# Editing a nanobody against an Acinetobacter helix-turn-helix protein

The starting design is a 117-residue nanobody (VHH) that cannot be placed reliably on its target, a helix-turn-helix domain-containing protein from an unclassified Acinetobacter. Every structure and binding outcome here is computed rather than measured.

Target sequence: MPRIVSIHLNPVEQKQLIDLTKHAAHWRERQRAQTILWLSEGKTVAEVAKLQSRIPETIRLQRRHWQLYQFESIQEGHRSGRPSVLTIALN

Starting design: QVQLVESGGGLVQPGGSLRLSCAASRSLSDFYALGWYRQAPGKERESVASHTSDGTTYYADSVKGRFTISRDNAKNTVYLQMNSLKPEDTAVYYCTTIDSATEDQSWGQGTQVTVSS

Here is the predicted structure of the unmutated complex.
């Protein structure tokens, strides 16, 4: 089946994501950046899930977060427009 | 983090039915994805059924029409109703969740389903 959704990156975004895969301090930031790069190169969700040793639903979620929040979605501690529970003092 | 506790596995004859349950320690509304995977001996783990927060439900082709995923939000429980079971459905079945905010993936302990005469 052809790819249903693709991610388009301009050259600045692409360079920044490549830098994040190599130099981001948090492994989750590196993993998220790699996901977005592979999707932008035309890999399917299933292919990326296998490469990342994750289930496809995780890859779809990362794609959705990128579509909504771009680079904020890569940063550890920022998800879906709210601070993570771990960074907020427990209410 | 979430604790997932599975139950309902067992030995059943071909053509029989089982209902698997997965009790979560948190509200199901916290999760982007709720799903069931299975792994037979010597095979890779494979998706069986999943439900995402946008209302989309997925079933593997091998189980369509026979298996149904559902949920009870009041009990924080996900179900897999398995009907018309076949020997090839024999596997350890795992419940899984994906946290909407953190992307953390969690797994239950697995429950054995064995379909044999």

Residues are numbered sequentially along each chain, not by an antibody scheme. Each candidate is made from, and compared with, the baseline, meaning the best design so far.

## T56R

The binder's Thr56 lies in the CDR2 loop and has no dependable contacts. Would ordering T56R give a better predicted binder than the starting design?

No, a worse one. With a long, positive side chain here, the nanobody's placement is still uncertain, so no contact explains the loss.

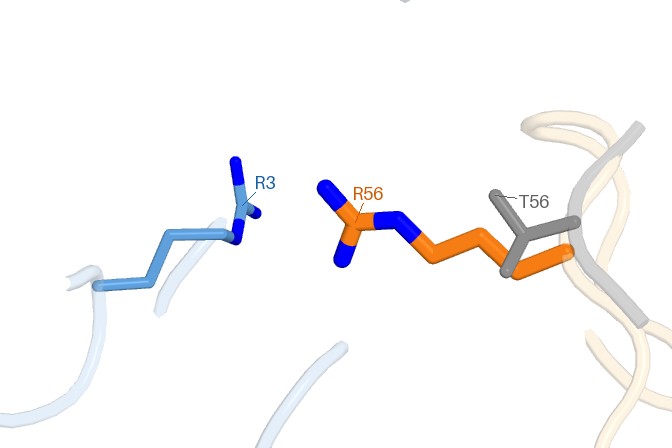
T56R is shown with target Arg3, with the old side chain in gray, the new one in orange and the target in blue. Here and below, any dashes link polar atoms that lie close in one sampled model; the text counts only contacts that most of the models share.

## D54Q/T102W/E103R

The binder's Asp54 is in CDR2, and Thr102 and Glu103 are in CDR3, all without established partners. Is D54Q/T102W/E103R something you would regret ordering?

Probably; predicted binding gets worse, and no clear pose emerges. Removing two acids while adding an arginine and a bulky tryptophan changes both charge and shape, and the effects cannot be separated.

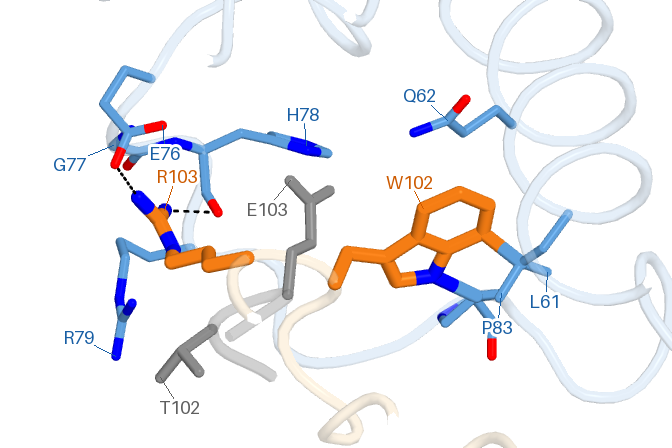
E103R and T102W are shown with target residues including Leu61, Gln62 and Arg79, with the old binder laid onto the new pose.

## E103Q

This edit turns the binder's Glu103, whose contacts are unknown, into a neutral amide. Does predicted binding drop?

Yes, it drops, and the pose remains unresolved. Glutamine is nearly the same size as glutamate, which suggests that the negative charge matters at this CDR3 position.

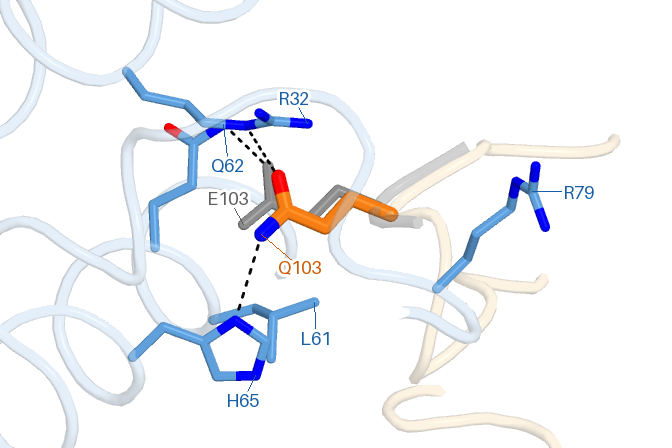
E103Q is shown with target Arg32, Leu61, Gln62, His65 and Arg79.

## D54W

A large aromatic side chain replaces the binder's Asp54, which has no known partner. What is the call on D54W: keep, cut or indifferent?

Cut; predicted binding worsens. Either the lost charge or the added bulk in CDR2 could be responsible, and there is no trustworthy pose to decide between them.

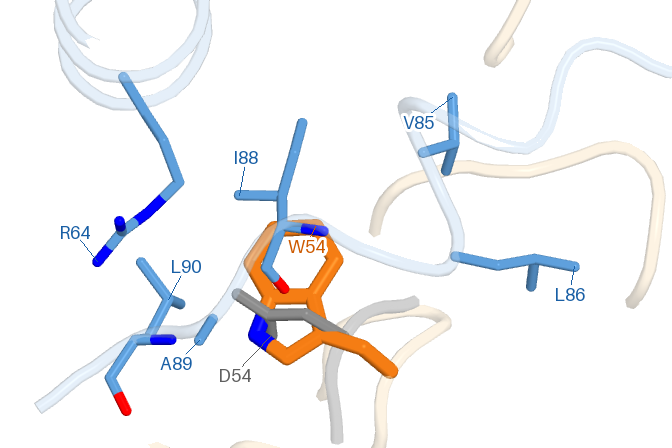
D54W is shown with target residues including Arg64, Leu86 and Leu90, with the old binder laid onto the new pose.

## D54N

The same binder aspartate now becomes asparagine, similar in shape but uncharged. Does D54N tighten or loosen the modelled complex?

It loosens the complex, and placement stays doubtful. Since a small amide and a large ring both fare worse, loss of the acid is the simplest shared explanation.

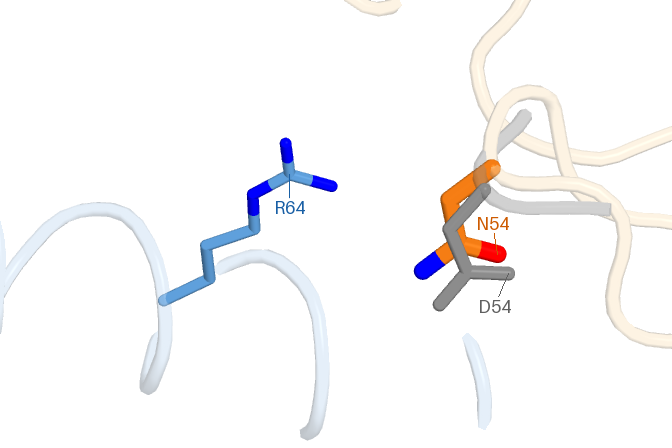
D54N is shown with target Arg64.

## I98K

The binder's Ile98 is a hydrophobic CDR3 residue with no assignable contacts in the baseline. Would ordering I98K give you a better binder than you have now?

No, the prediction is a worse binder, again without a settled pose. A flexible, charged lysine may be a poor substitute where a branched nonpolar side chain needs to pack.

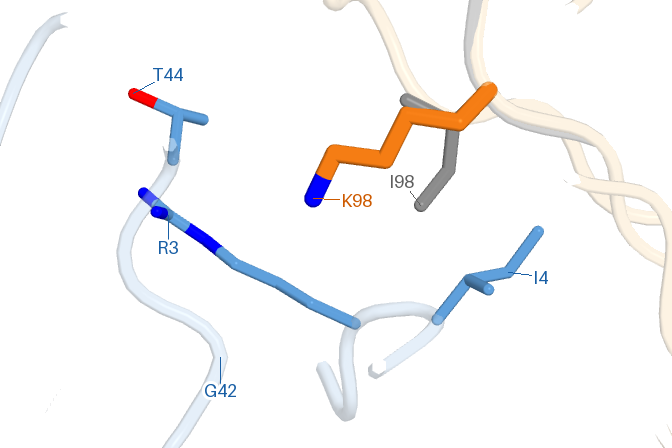
I98K is shown with target Arg3, Ile4, Gly42 and Thr44, with the old binder laid onto the new pose.

## E103D

This edit shortens the binder's Glu103, still without defined partners, by one carbon and retains its charge. Would you regret ordering E103D?

Not really; predicted binding is about the same. This candidate does have a credible pose, in which Asp103 forms salt bridges with target Arg28 and Arg32, hydrogen-bonds to Gln62 and makes a backbone hydrogen bond to Arg28. Set beside E103Q, this suggests that charge matters more than length here. The starting design remains the baseline.

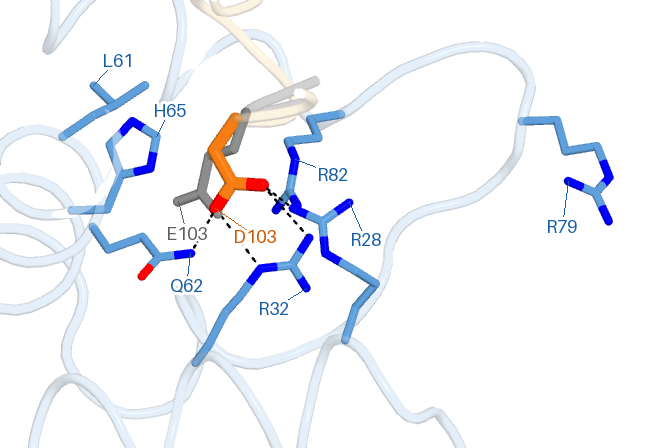
E103D is shown with target residues including Arg28, Arg32 and Gln62.

## Y32H

The binder's Tyr32 sits in CDR1, its contacts undetermined, and histidine offers a smaller, more polar ring. Does predicted binding drop with Y32H?

Yes, it drops. The larger tyrosine ring may provide a better packing surface, although this candidate's placement is too uncertain to confirm that.

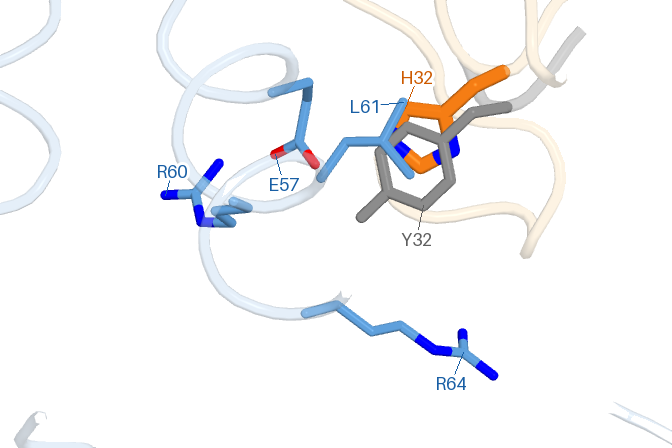
Y32H is shown with target Glu57, Arg60, Leu61 and Arg64.

## A101E

An acid replaces the binder's small Ala101, a CDR3 residue with no established contacts. Is A101E one to keep, cut or treat with indifference?

Indifference; predicted binding is essentially flat and the pose is still undefined. Extra negative charge at this spot does not appear sufficient by itself, and the baseline stays as it is.

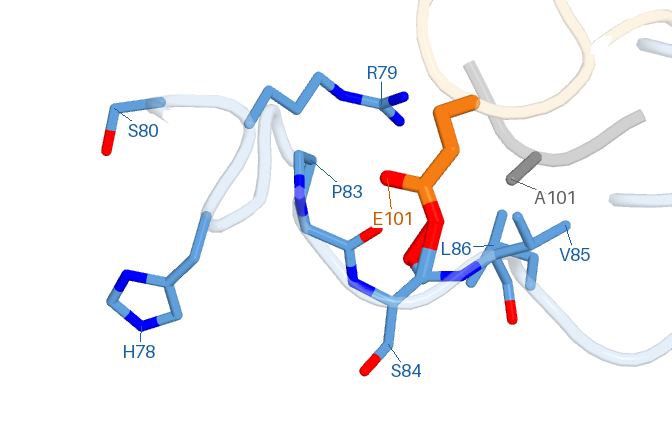
A101E is shown with target residues including His78, Arg79, Ser80 and Pro83.

## Y58R

The binder's Tyr58, in CDR2 and without a known partner, becomes a positively charged arginine. Does Y58R tighten or loosen the modelled complex?

It tightens the complex, and the nanobody now takes a definite pose. Binder Arg58 rests against target Arg60, bringing like charges close together. Arginines can stack their flat ends, but they also repel, so this contact does not readily explain the gain. Y58R is carried forward as the baseline.

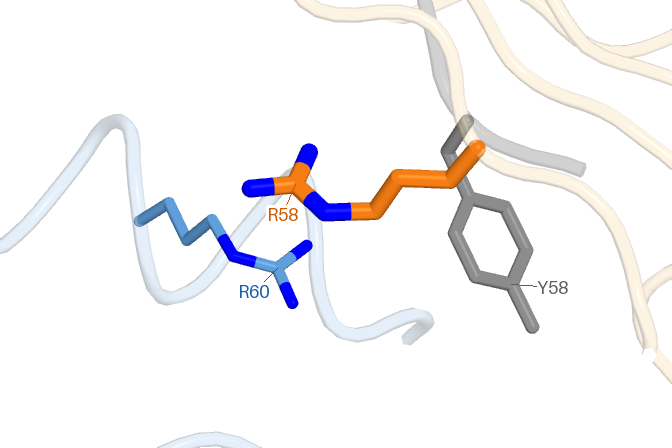
Y58R is shown with target Arg60.

## A33G/T52L/S100R

In the baseline, binder Ala33 in CDR1 packs against target Glu57, which Thr52 in CDR2 only grazes. Binder Ser100 in CDR3 brushes target Leu61 and His65. Would ordering A33G/T52L/S100R give a better binder?

No, a far worse one is predicted, and the defined pose is lost. The missing methyl group, the larger leucine and the added positive charge are all possible causes, which this candidate cannot distinguish.

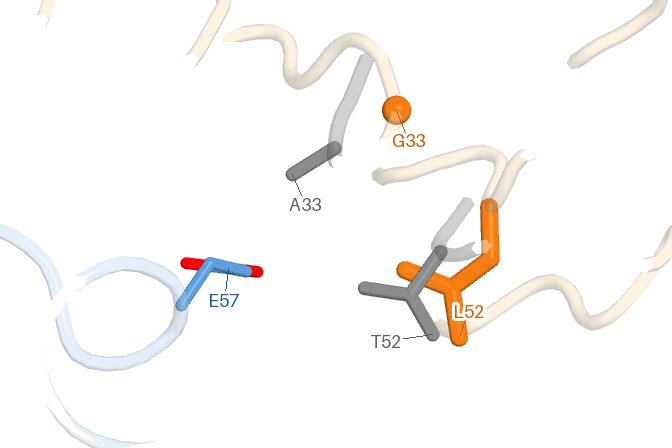
T52L and A33G are shown with target Glu57, with the candidate laid onto the baseline's pose.

## A33G

This edit only removes the methyl group of binder Ala33, the residue lying against target Glu57. Is A33G something you would regret ordering?

Probably; predicted binding gets far worse, and the nanobody again has no reliable placement. Glycine may sacrifice close packing, make CDR1 too flexible, or both. This edit could account for the previous candidate's loss, though that does not show T52L or S100R to be harmless.

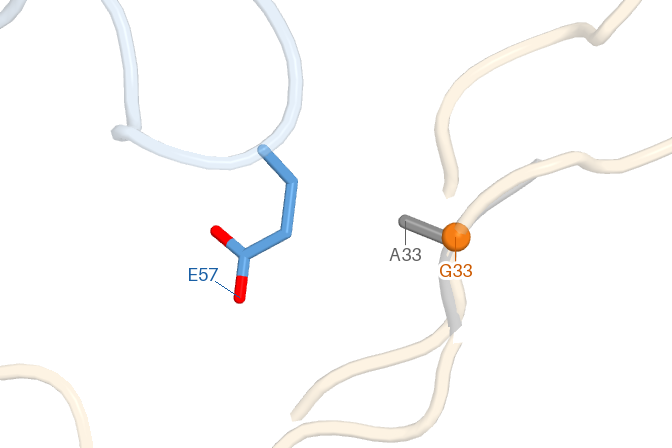
A33G is shown with target Glu57, with the candidate laid onto the baseline's pose.

## D30L/S100I/E103N

Binder Asp30 in CDR1 makes no consistent contact, and Ser100 lightly touches target Leu61 and His65. Binder Glu103 forms a salt bridge with target Arg32, hydrogen-bonds to Gln62 and His65, and packs against both and Leu61. Does predicted binding drop with D30L/S100I/E103N?

Yes, it drops steeply, and the pose becomes uncertain. Losing the Glu103 salt bridge is a plausible contributor, consistent with E103Q, but the two hydrophobic edits may share the blame.

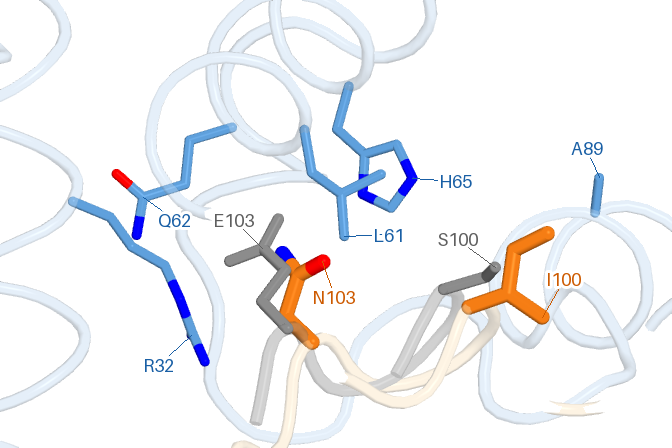
E103N and S100I are shown with target Arg32, Leu61, Gln62, His65 and Ala89.

## Q105L

Binder Gln105 in CDR3 lies against target Ile55 and hydrogen-bonds to that residue's backbone and to Thr58. What is the call on Q105L: keep, cut or indifferent?

Indifferent; predicted binding is about level. Leu105 still packs against Ile55 but cannot make those hydrogen bonds. Elsewhere, binder Ile98 gains contact with target Glu57, while binder Trp107 loses contact with Ile55. Nonpolar packing may offset the losses. The edit is not carried forward.

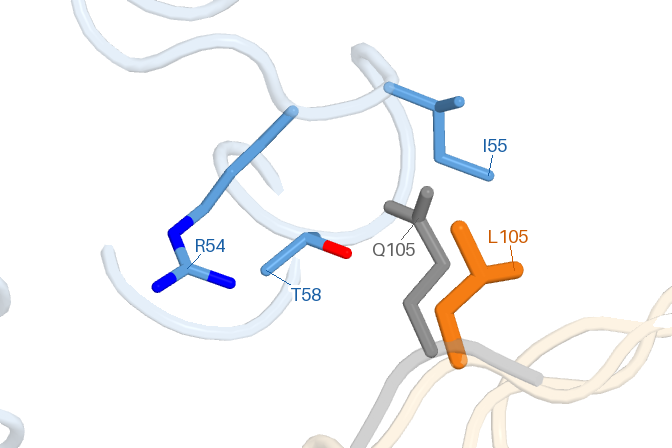
Q105L is shown with target Arg54, Ile55 and Thr58.

## Q105E

The same binder glutamine, bonded to target Ile55 and Thr58, now becomes an acid of similar shape. Does Q105E tighten or loosen the modelled complex?

It tightens the complex. Glu105 preserves the hydrogen bonds to the Ile55 backbone and Thr58, and packs against target Arg54 as well as Ile55. Binder Thr52 and Ile98 also settle against target Glu57. A carboxylate is a strong hydrogen-bond acceptor and probably suits the positive charge of Arg54, although no salt bridge appears. Q105E joins Y58R in the baseline.

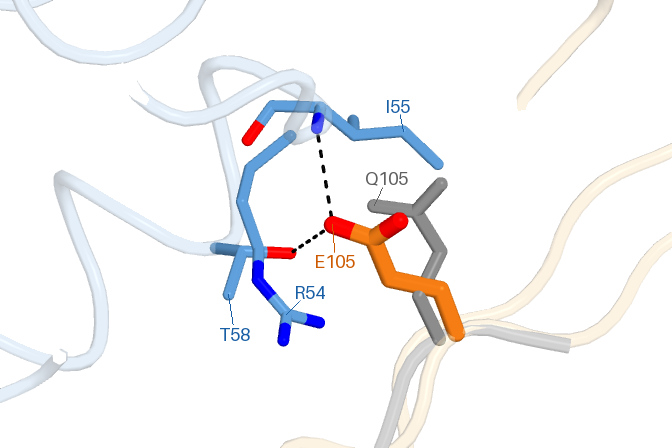
Q105E is shown with target Arg54, Ile55 and Thr58.

## I98Y/E103Y/D104Y

In CDR3, binder Ile98 packs against target Ile55, Glu57 and Thr58. Binder Glu103 pairs with target Arg32 and contacts Leu61, Gln62 and His65, while binder Asp104 forms a salt bridge with target Arg28. Would ordering I98Y/E103Y/D104Y give a better binder?

No, the computed result is far worse, with no dependable pose. Tyrosines cannot replace the salt bridges, and their rings may crowd a closely fitted loop. No single edit can be assigned the loss.

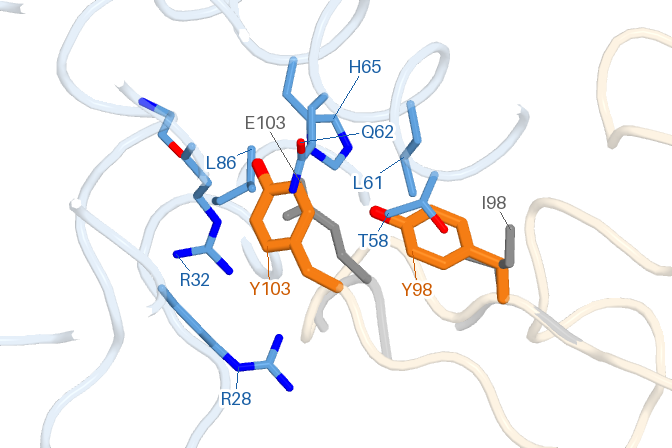
E103Y and I98Y are shown with target residues including Arg28, Arg32 and Thr58, with the candidate laid onto the baseline's pose.

## E103S

Binder Glu103 has its salt bridge to target Arg32, hydrogen bonds to Gln62 and His65, and packing against Leu61 and His65. Would you regret ordering the short, neutral replacement E103S?

Probably; predicted binding gets worse. Ser103 retains the contacts with Leu61 and Gln62 but loses Arg32 and His65. Binder Ser100 gains a backbone hydrogen bond to target His65, while binder Arg58 stops packing against target Arg60. As with glutamine, hydrogen bonding alone seems unable to stand in for the acid, so Glu103 stays.

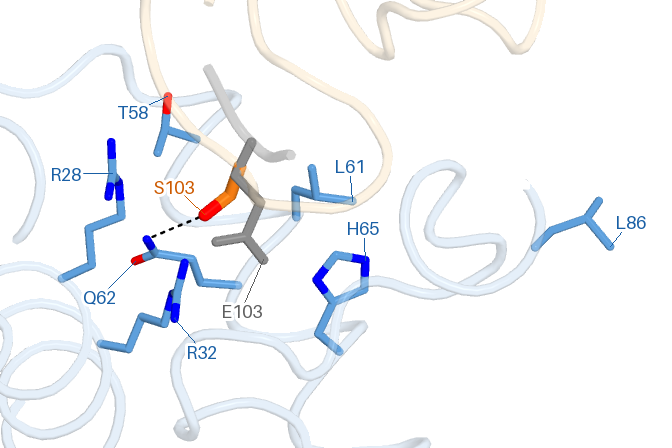
E103S is shown with target residues including Arg32, Leu61, Gln62 and His65.

## T52G/S100E/A101E

Binder Thr52 rests against target Glu57. In CDR3, Ser100 skims target Leu61, His65 and Leu90, and binder Ala101 packs against target Thr87. Does predicted binding drop with T52G/S100E/A101E?

No, it climbs. Glu100 forms a salt bridge with target Arg64 and a backbone hydrogen bond to His65, Glu101 lies against target Gly81, and Gly52 makes no lasting contact. Binder Thr102 also gains a backbone hydrogen bond to target Arg32, and binder Glu103 a salt bridge with target Arg79.

A more acidic CDR3 probably complements this arginine-rich surface. However, none of these edits is isolated on this baseline, and A101E alone makes little difference to the starting design. All three are carried forward.

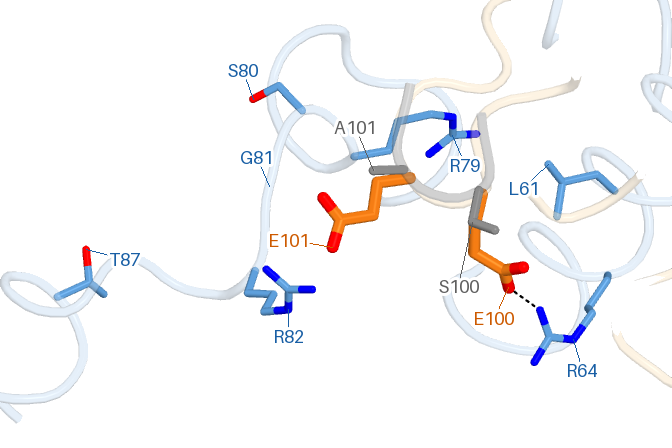
A101E and S100E are shown with target residues including Arg64, Arg79, Gly81 and Thr87.

## The design with T52G/Y58R/S100E/A101E/Q105E

This is the best design overall. It is predicted to bind far better than the starting design, and its interface is modelled with confidence.

Final sequence: QVQLVESGGGLVQPGGSLRLSCAASRSLSDFYALGWYRQAPGKERESVASHGSDGTTRYADSVKGRFTISRDNAKNTVYLQMNSLKPEDTAVYYCTTIDEETEDESWGQGTQVTVSS

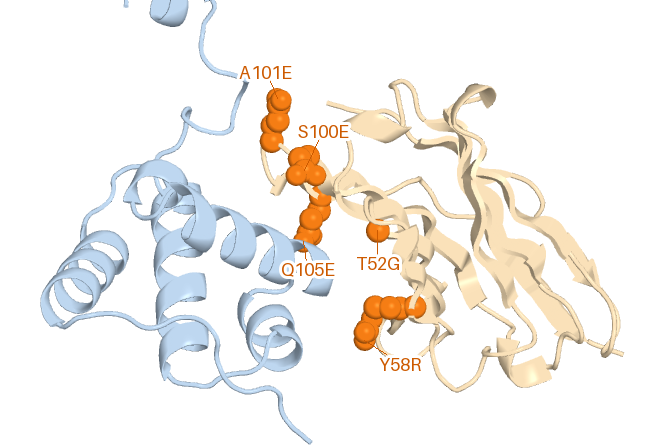
The whole final complex is shown with the target in pale blue, the binder in pale orange and the side chains that differ from the start as orange spheres.

## What this target wants from a binder

The predictions favor an acidic CDR3 facing the target's arginines. Binder position 103 has the strongest evidence: glutamate reaches target Arg32 and Arg79, aspartate performs comparably in the starting design, and glutamine and serine fall short. Nearby, binder Asp104 pairs with target Arg28, and binder Glu100 with target Arg64, though neither is tested alone. At binder position 105, glutamate is favored over glutamine or leucine, hydrogen-bonding to target Thr58 and the Ile55 backbone.

They also favor preserving the packing around target Ile55, Glu57 and Leu61. Binder Thr96 and Ile98, with framework residues Tyr37 and Trp107, gather around Ile55. Binder Tyr32 covers Glu57 and Leu61, while binder Ala33 packs against Glu57 and Ser50 hydrogen-bonds to it. The preferred side chains are a tyrosine ring at 32, alanine's methyl group at 33 and hydrophobic isoleucine at 98. Arginine is favored over tyrosine at binder position 58, and aspartate is best retained at 54, although contacts explain neither preference.

The predictions argue against glycine at binder position 33, histidine at 32, lysine at 98, and trading the CDR3 acids for neutral, aromatic or positive side chains.